Side-chain swaps in a minibinder against YajQ

The target is the nucleotide-binding protein YajQ.

Target sequence: MPSFDIVSEVDLQEARNAVDNASREVESRFDFRNVEASFELNDASKTIKVLSESDFQVNQLLDILRAKLLKRGIEGSSLDVPENIVHSGKTWFVEAKLKQGIESATQKKIVKMIKDSKLKVQAQIQGDEIRVTGKSRDDLQAVMAMVRGGDLGQPFQFKNFRD

Starting binder sequence: SILDTLEAMLRALLRILRYLRNKLNAAKGSGDERRARETRRQMAIVEAIYAQVAAVRQRLWNREKAAARGEPDPDLQ

In silico complex, binder last:
């Protein structure tokens, strides 16, 4: 029976590449000469620590980081940036989180959207993914279009197509 | 030098932004929303000035690096 998976994945190697590119740009900037500024990607926690000497400068670094992430195919909605920048001594920092997997609340929204659509498909939550099964390929495509257009607060990919 | 002057301007603009941030926090803490909006508008102006000064300094920095290597002005390429 035809099926596919709805996933929300972030490629950590591309995230690493984006962080490296952001660091290179900051090193080339005159206005960060003699300014402590850094990006640190933690693979295990999937966070990027962005640190500098003022909240203004942290926001400048975040702008650079978002541009490099986008160039590597990582949309801004994949990055959860806390509203408050932490001030500690001489430095200011924020720990932004890369959204890996579909959030629980978003999974429930997607399942409800599919149910309310009256399409002849079944949606099953499987960990941090959703499996969609149905007899009609047109119905499966309609689900994909609905999820793409849903403005759901993180990006999605459709994988593991089965017949 | 002009380069030292531009660098000093950038440092002064950062000090002004710190002052305005403190002023904004005080206005938010007292619930004075009109003063908070005015302060945020002032910050936006200073941030725009910072960006322009930084761009000029960056262009001269890149030109200095090219000249030290005996290369043409990167802005003319």

Every structure and every effect on binding described here comes from computation, not from measurement.

Round 1. The swap p.Leu10Gly is predicted to bind far more weakly than the starting design, which remains the baseline. Leu10, on binder helix 1, rests against target Phe30, whereas the glycine variant cannot be placed reliably on the target. Glycine probably both strips nonpolar cover from the ring and loosens the helix.

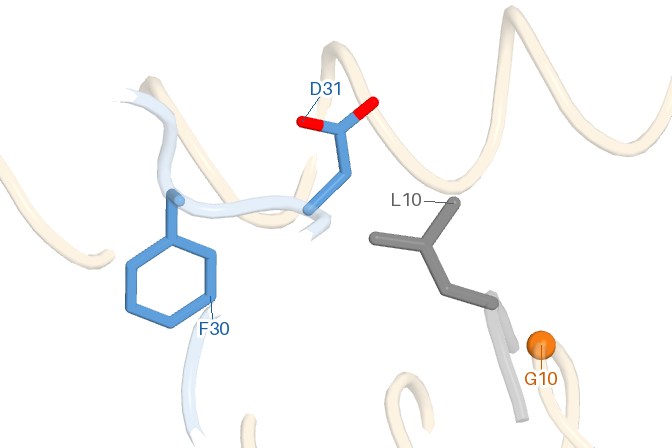
The swap p.Leu10Gly, with the old side chain in gray, the new residue in orange and target Phe30 and Asp31 in blue. The close-ups each come from a single predicted structure, whose polar contacts are dashed; a bond that most other predictions lack is treated as absent in the text.

Round 2. With p.Glu7Tyr, predicted affinity falls sharply, and the baseline stays. Glu7 on binder helix 1 lies against target Phe30 and forms a salt bridge with target Arg33. The variant has no well-defined binding mode, perhaps because tyrosine replaces a flexible, charged side chain with a bulky neutral ring.

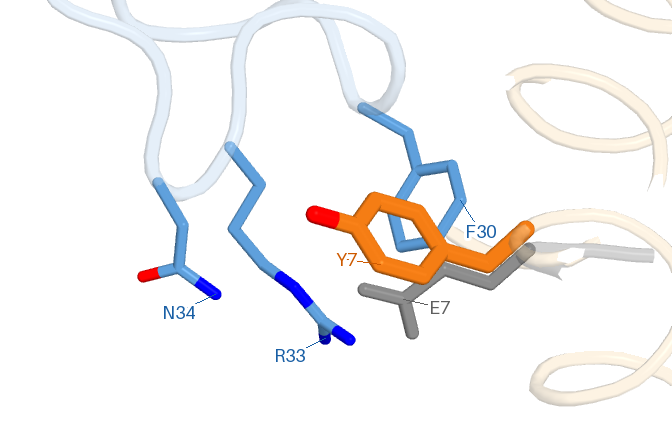
The swap p.Glu7Tyr beside target Phe30, Arg33 and Asn34.

Round 3. The swap p.Glu47Ala is predicted to boost binding and is carried forward as the new baseline. On binder helix 2, alanine keeps the contact that glutamate makes with target Phe56, and binder Arg21 gains packing against target Asp55. A small nonpolar group plausibly suits the aromatic ring better than a carboxylate, which is costly to shield from water.

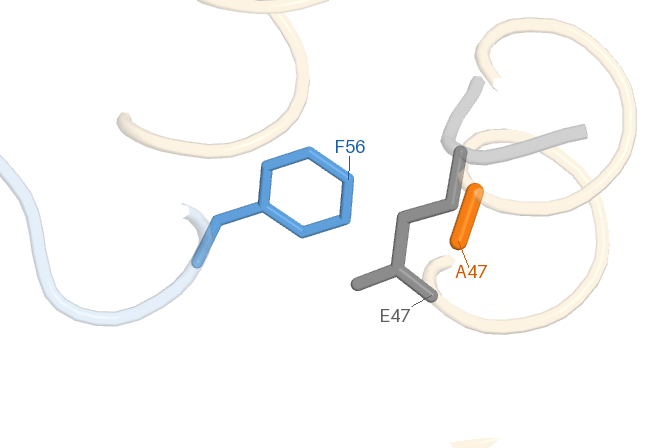
The swap p.Glu47Ala next to target Phe56.

Round 4. Predicted binding is greatly reduced by p.Leu10Met, so leucine stays. In the baseline, binder Leu10 only grazes target Asp31, yet the methionine variant yields no dependable complex. So light a contact does not explain the loss, although the branched shape of leucine may help seat helix 1.

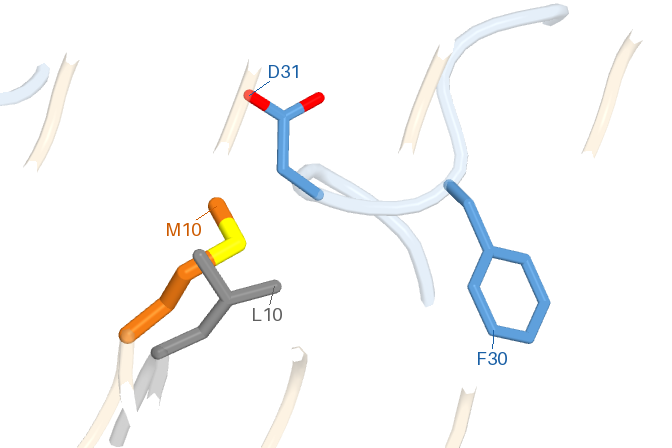
The swap p.Leu10Met near target Phe30 and Asp31.

Round 5. The swap p.Thr39Val leaves predicted binding essentially unchanged and is not adopted. Neither residue at this helix 2 position of the binder makes lasting contact with the target, which is probably why trading a hydroxyl for a methyl group matters little.

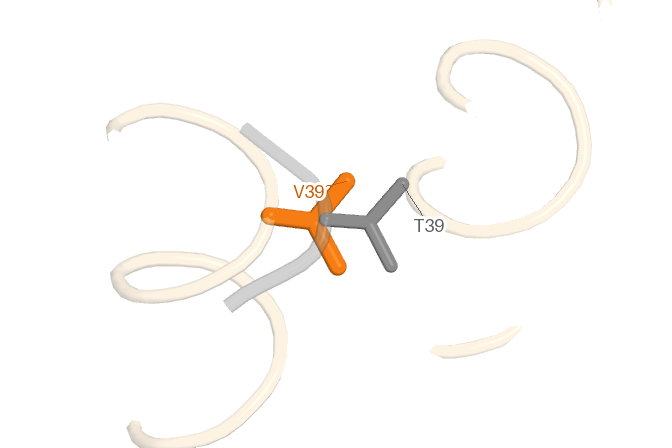
The swap p.Thr39Val, with no target residue near enough to be drawn.

Round 6. With p.Leu17Gln, predicted affinity holds about level, and the baseline keeps leucine. Both side chains reach from binder helix 1 to target Phe56. The methylene groups of glutamine may supply enough of the same contact while its amide stays exposed to water.

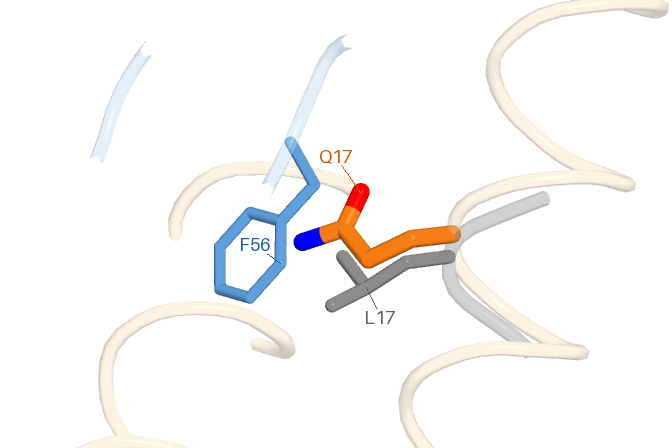
The swap p.Leu17Gln alongside target Phe56.

Round 7. The swap p.Gln58Val is predicted to diminish binding severely and is dropped. Gln58 on binder helix 2 hydrogen-bonds to the backbone of target Ser28 and Phe30 and leans on target Arg29. The position of the variant on the target is uncertain. Valine is shorter and its side chain cannot form hydrogen bonds, so a polar anchor is likely lost.

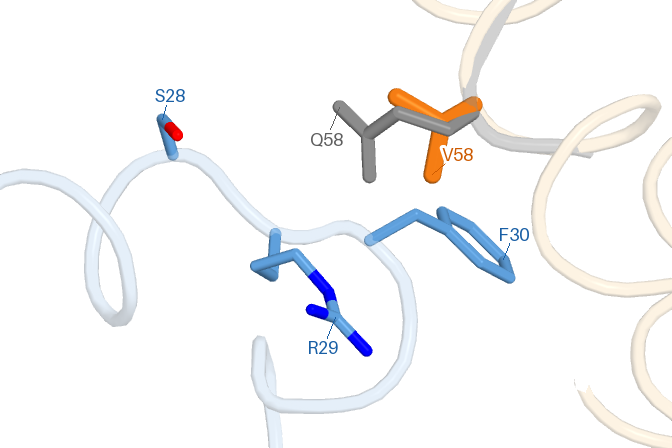
The p.Gln58Val variant laid onto the earlier design's pose, with target Ser28, Arg29 and Phe30.

Round 8. The p.Glu7Arg variant is predicted to bind much more weakly, leaving the baseline as it is. Binder Glu7 contacts target Phe30 in this baseline, without a steady salt bridge, and the arginine variant settles into no clear arrangement. Repulsion from nearby target Arg33 is a plausible cause.

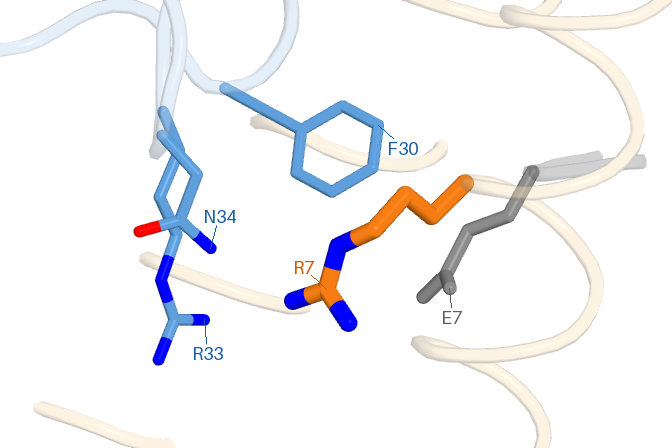
The swap p.Glu7Arg with target Phe30, Arg33 and Asn34.

Round 9. The swap p.Arg21Met is computed to be strongly unfavorable and is not kept. Arg21 on binder helix 1 lies against target Asp55 and Trp92 and forms a salt bridge with the aspartate. No trustworthy complex emerges with methionine, which is long but uncharged, suggesting that nonpolar contact cannot replace the ion pair.

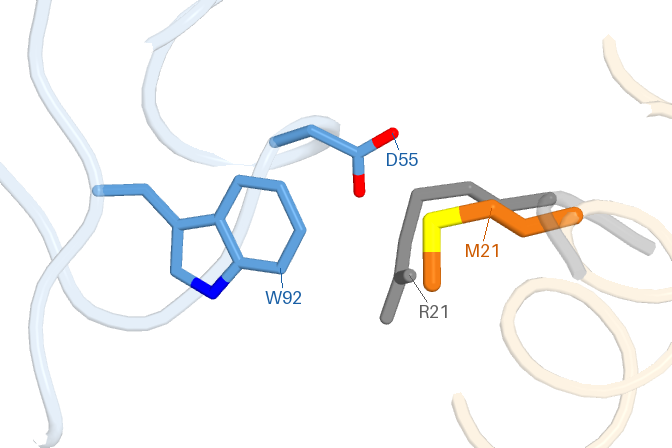
The p.Arg21Met variant superimposed on the earlier design's pose, with target Asp55 and Trp92.

Round 10. For p.Glu7Leu, predicted affinity falls steeply, and glutamate is retained. Leucine might seem a natural substitute where binder Glu7 meets target Phe30, but the variant has no reliable placement. The site appears to need more than nonpolar surface, perhaps because target Arg33 borders it.

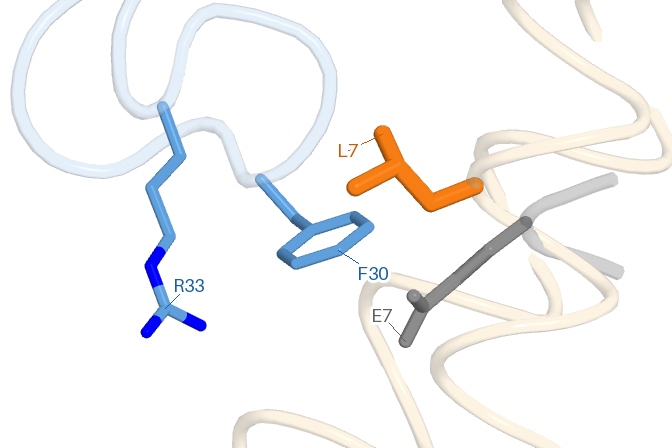
The swap p.Glu7Leu beside target Phe30 and Arg33.

Round 11. With p.Ala54Val, predicted binding is much reduced, and the baseline stands. Ala54 on binder helix 2 only brushes target Asp31, while valine presses on both Phe30 and Asp31, and binder Leu14 gains contact with target Gln57. However, binder Gln58 loses its hydrogen bonds to the backbone of target Ser28 and Phe30 and its contact with Arg29. The added bulk seems to push the target loop away from that anchor.

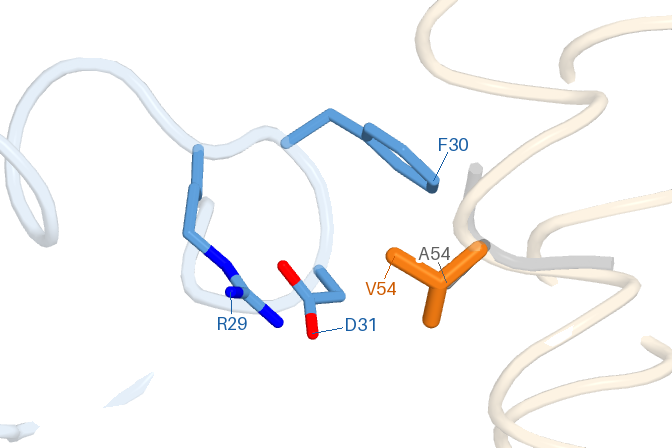
The swap p.Ala54Val near target Arg29, Phe30 and Asp31.

Round 12. The p.Arg57His variant is predicted to bind far more weakly and is set aside. Arginine and histidine at this helix 2 position of the binder both touch target Phe30, so the contacts do not account for the result. A rigid ring close to the backbone may be harder to accommodate than a flexible chain.

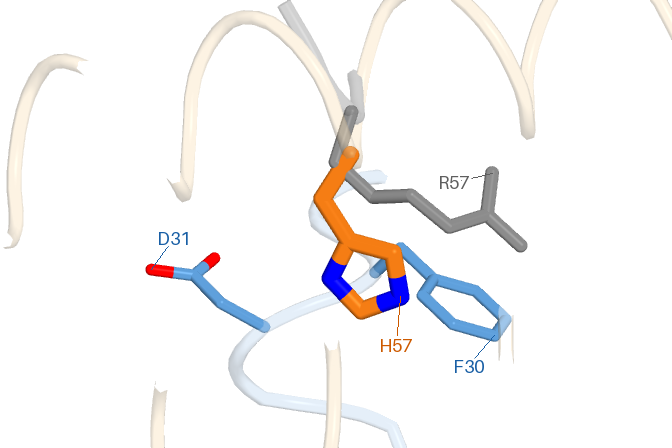
The swap p.Arg57His next to target Phe30 and Asp31.

Round 13. The swap p.Glu7Phe is computed to be highly unfavorable and is discarded. The contact between binder Glu7 and target Phe30 gives way to a poorly defined complex. Tyrosine, arginine, leucine and phenylalanine all fare badly here, which points to a preference for an acidic side chain.

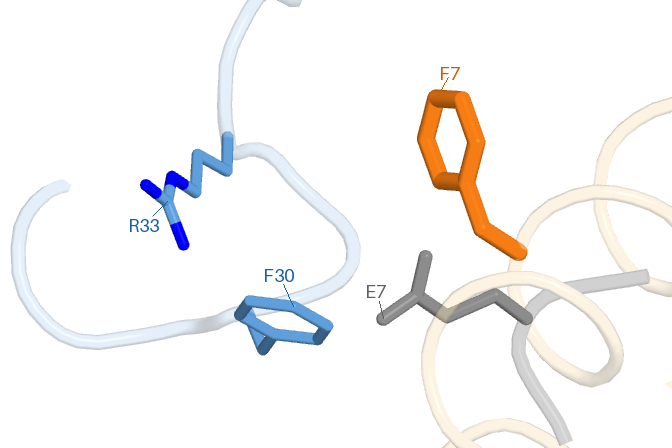
The swap p.Glu7Phe with target Phe30 and Arg33.

Round 14. With p.Leu14Asn, predicted affinity falls a long way, so the baseline is unaltered. Leu14 on binder helix 1 sits against target Phe56, and the asparagine variant finds no convincing fit. A shorter, polar side chain probably covers the ring poorly and may also weaken the helix.

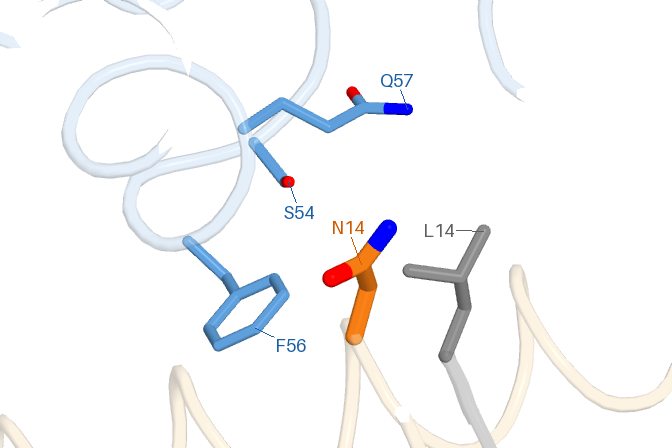
The swap p.Leu14Asn near target Ser54, Phe56 and Gln57.

Round 15. The swap p.Tyr50Phe is predicted to diminish binding greatly, and tyrosine stays. Tyr50 on binder helix 2 contacts target Asp31 and Phe56 and hydrogen-bonds to Asp31, whereas the variant's binding mode is unresolved. Because phenylalanine lacks only the hydroxyl, that group appears important as a partner for polar target residues.

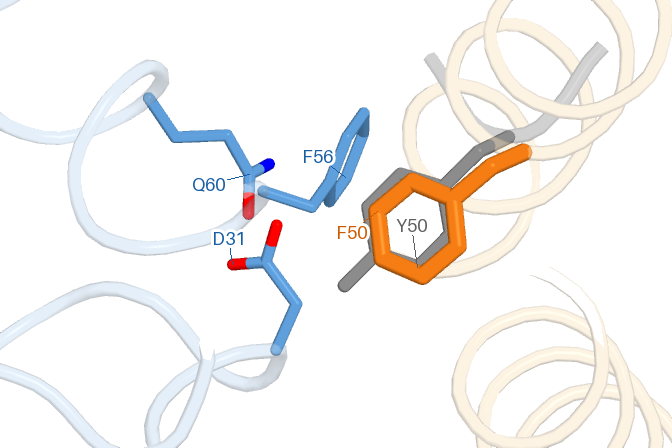
The swap p.Tyr50Phe among target Asp31, Phe56 and Gln60.

Round 16. Predicted binding is sharply reduced by p.Ala47Phe, which is not carried forward. Binder Ala47 fits against target Phe56, but with phenylalanine the binder cannot be positioned with confidence. The large ring likely crowds a space that a methyl group fills adequately.

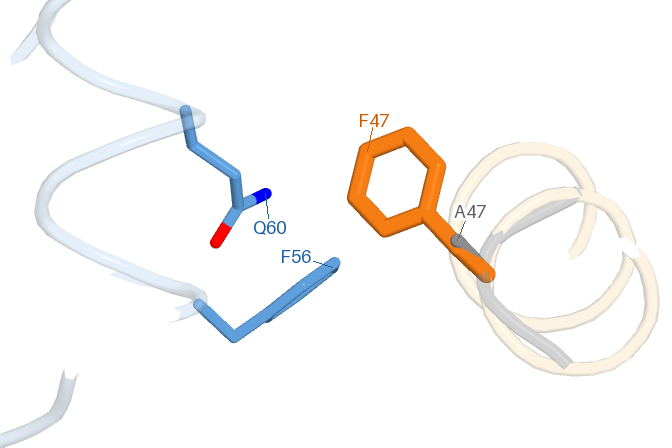
The p.Ala47Phe variant overlaid on the earlier design's pose, with target Phe56 and Gln60.

Round 17. The p.Arg21Lys variant is predicted to bind much more weakly, and arginine is retained. Lysine keeps the positive charge, yet no credible complex reproduces the contacts of binder Arg21 with target Asp55 and Trp92. Taken with the methionine result, this suggests that the site needs the reach and flat guanidinium group of arginine as well as its charge.

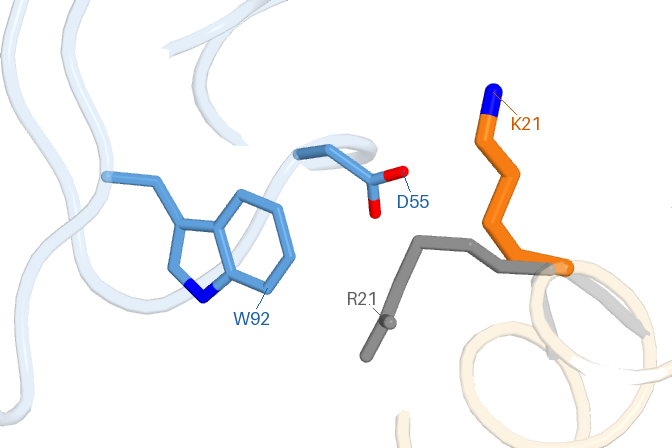
The swap p.Arg21Lys beside target Asp55 and Trp92.

Round 18. The p.Arg57Gly variant is predicted to bind far more tightly and becomes the baseline. Binder Arg57 lies against target Phe30, which glycine hardly reaches, but binder Leu3 and Leu6 now close in on that ring. Binder Glu7 also regains its salt bridge with target Arg33, while binder Tyr50 loses its hydrogen bond to target Asp31. Removing a bulky side chain may let helix 1 settle around the target loop, outweighing the usual cost of glycine in a helix. Histidine would not free that space.

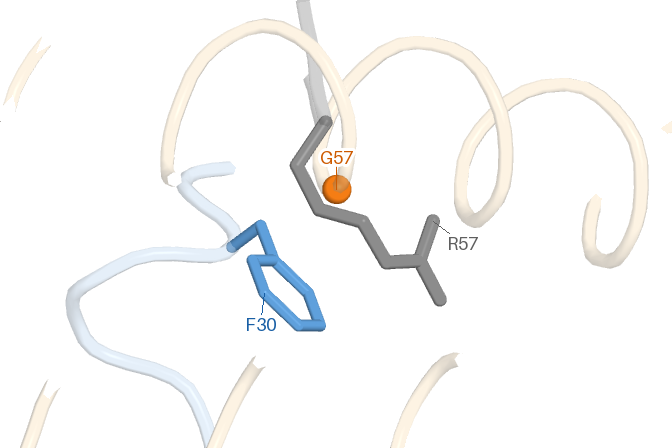
The swap p.Arg57Gly next to target Phe30.

Round 19. With p.Asp4Glu, predicted binding is about the same, and the swap is not adopted. Asp4 on binder helix 1 makes only glancing contact with target Arg33, and glutamate has no persistent target partner. The hydrogen bond from binder Tyr50 to target Asp31 returns without evident benefit.

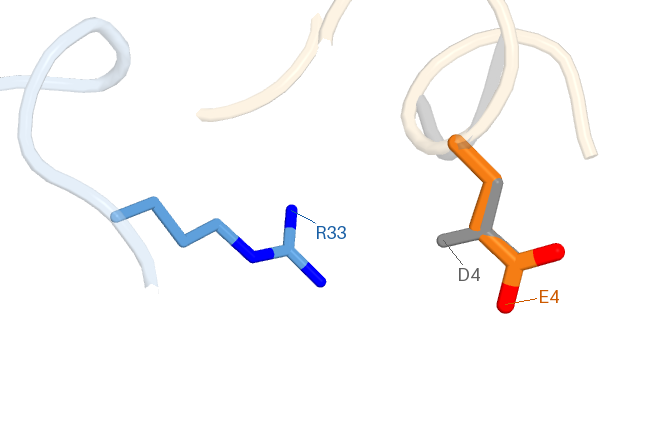
The swap p.Asp4Glu near target Arg33.

The best design overall is the round 18 baseline, p.Glu47Ala/p.Arg57Gly. It is predicted to bind far more tightly than the starting design, and its interface is modelled with confidence.

Final binder sequence: SILDTLEAMLRALLRILRYLRNKLNAAKGSGDERRARETRRQMAIVAAIYAQVAAVGQRLWNREKAAARGEPDPDLQ

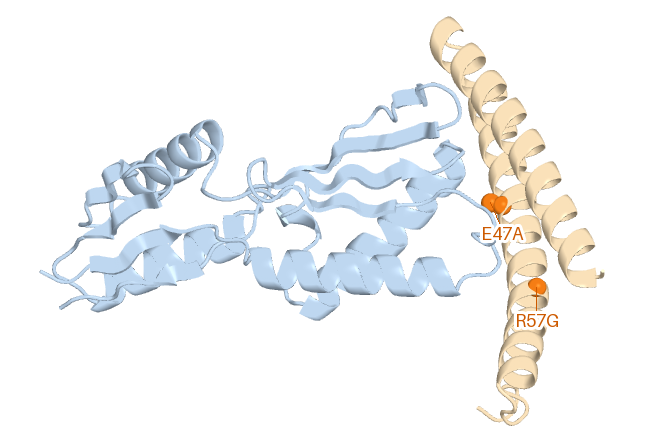
The whole final complex, with the target in pale blue, the binder in pale orange and the changed residues of p.Glu47Ala/p.Arg57Gly as orange spheres.

The predictions favor a binder that surrounds two aromatic residues of YajQ, Phe30 in a loop and Phe56 in a helix, with mostly nonpolar surface. Binder Leu3, Leu6, Leu10 and Trp61 cover Phe30, while binder Leu14, Leu17, Ala47 and Tyr50 cover Phe56. Leucine is preferred over the alternatives tried at binder positions 10 and 14, whereas position 17 also accepts glutamine.

They also favor specific polar side chains around these patches. In the final model, binder Glu7 pairs with target Arg33 and hydrogen-bonds to Asn34, binder Arg21 pairs with target Asp55, and binder Gln58 holds the backbone of target Ser28 and Phe30. Binder Tyr50 hydrogen-bonds to target Gln60. Even conservative replacements, such as lysine at binder position 21 or phenylalanine at 50, carry a large predicted cost.

Finally, the predictions favor small residues where binder helix 2 approaches the target: alanine at positions 47 and 54 and glycine at 57. Conservative swaps at the peripheral binder positions 4 and 39 make little computed difference. The changes to avoid are added bulk at the three close positions, reduced nonpolar cover from positions 10 and 14, and loss of the polar anchors.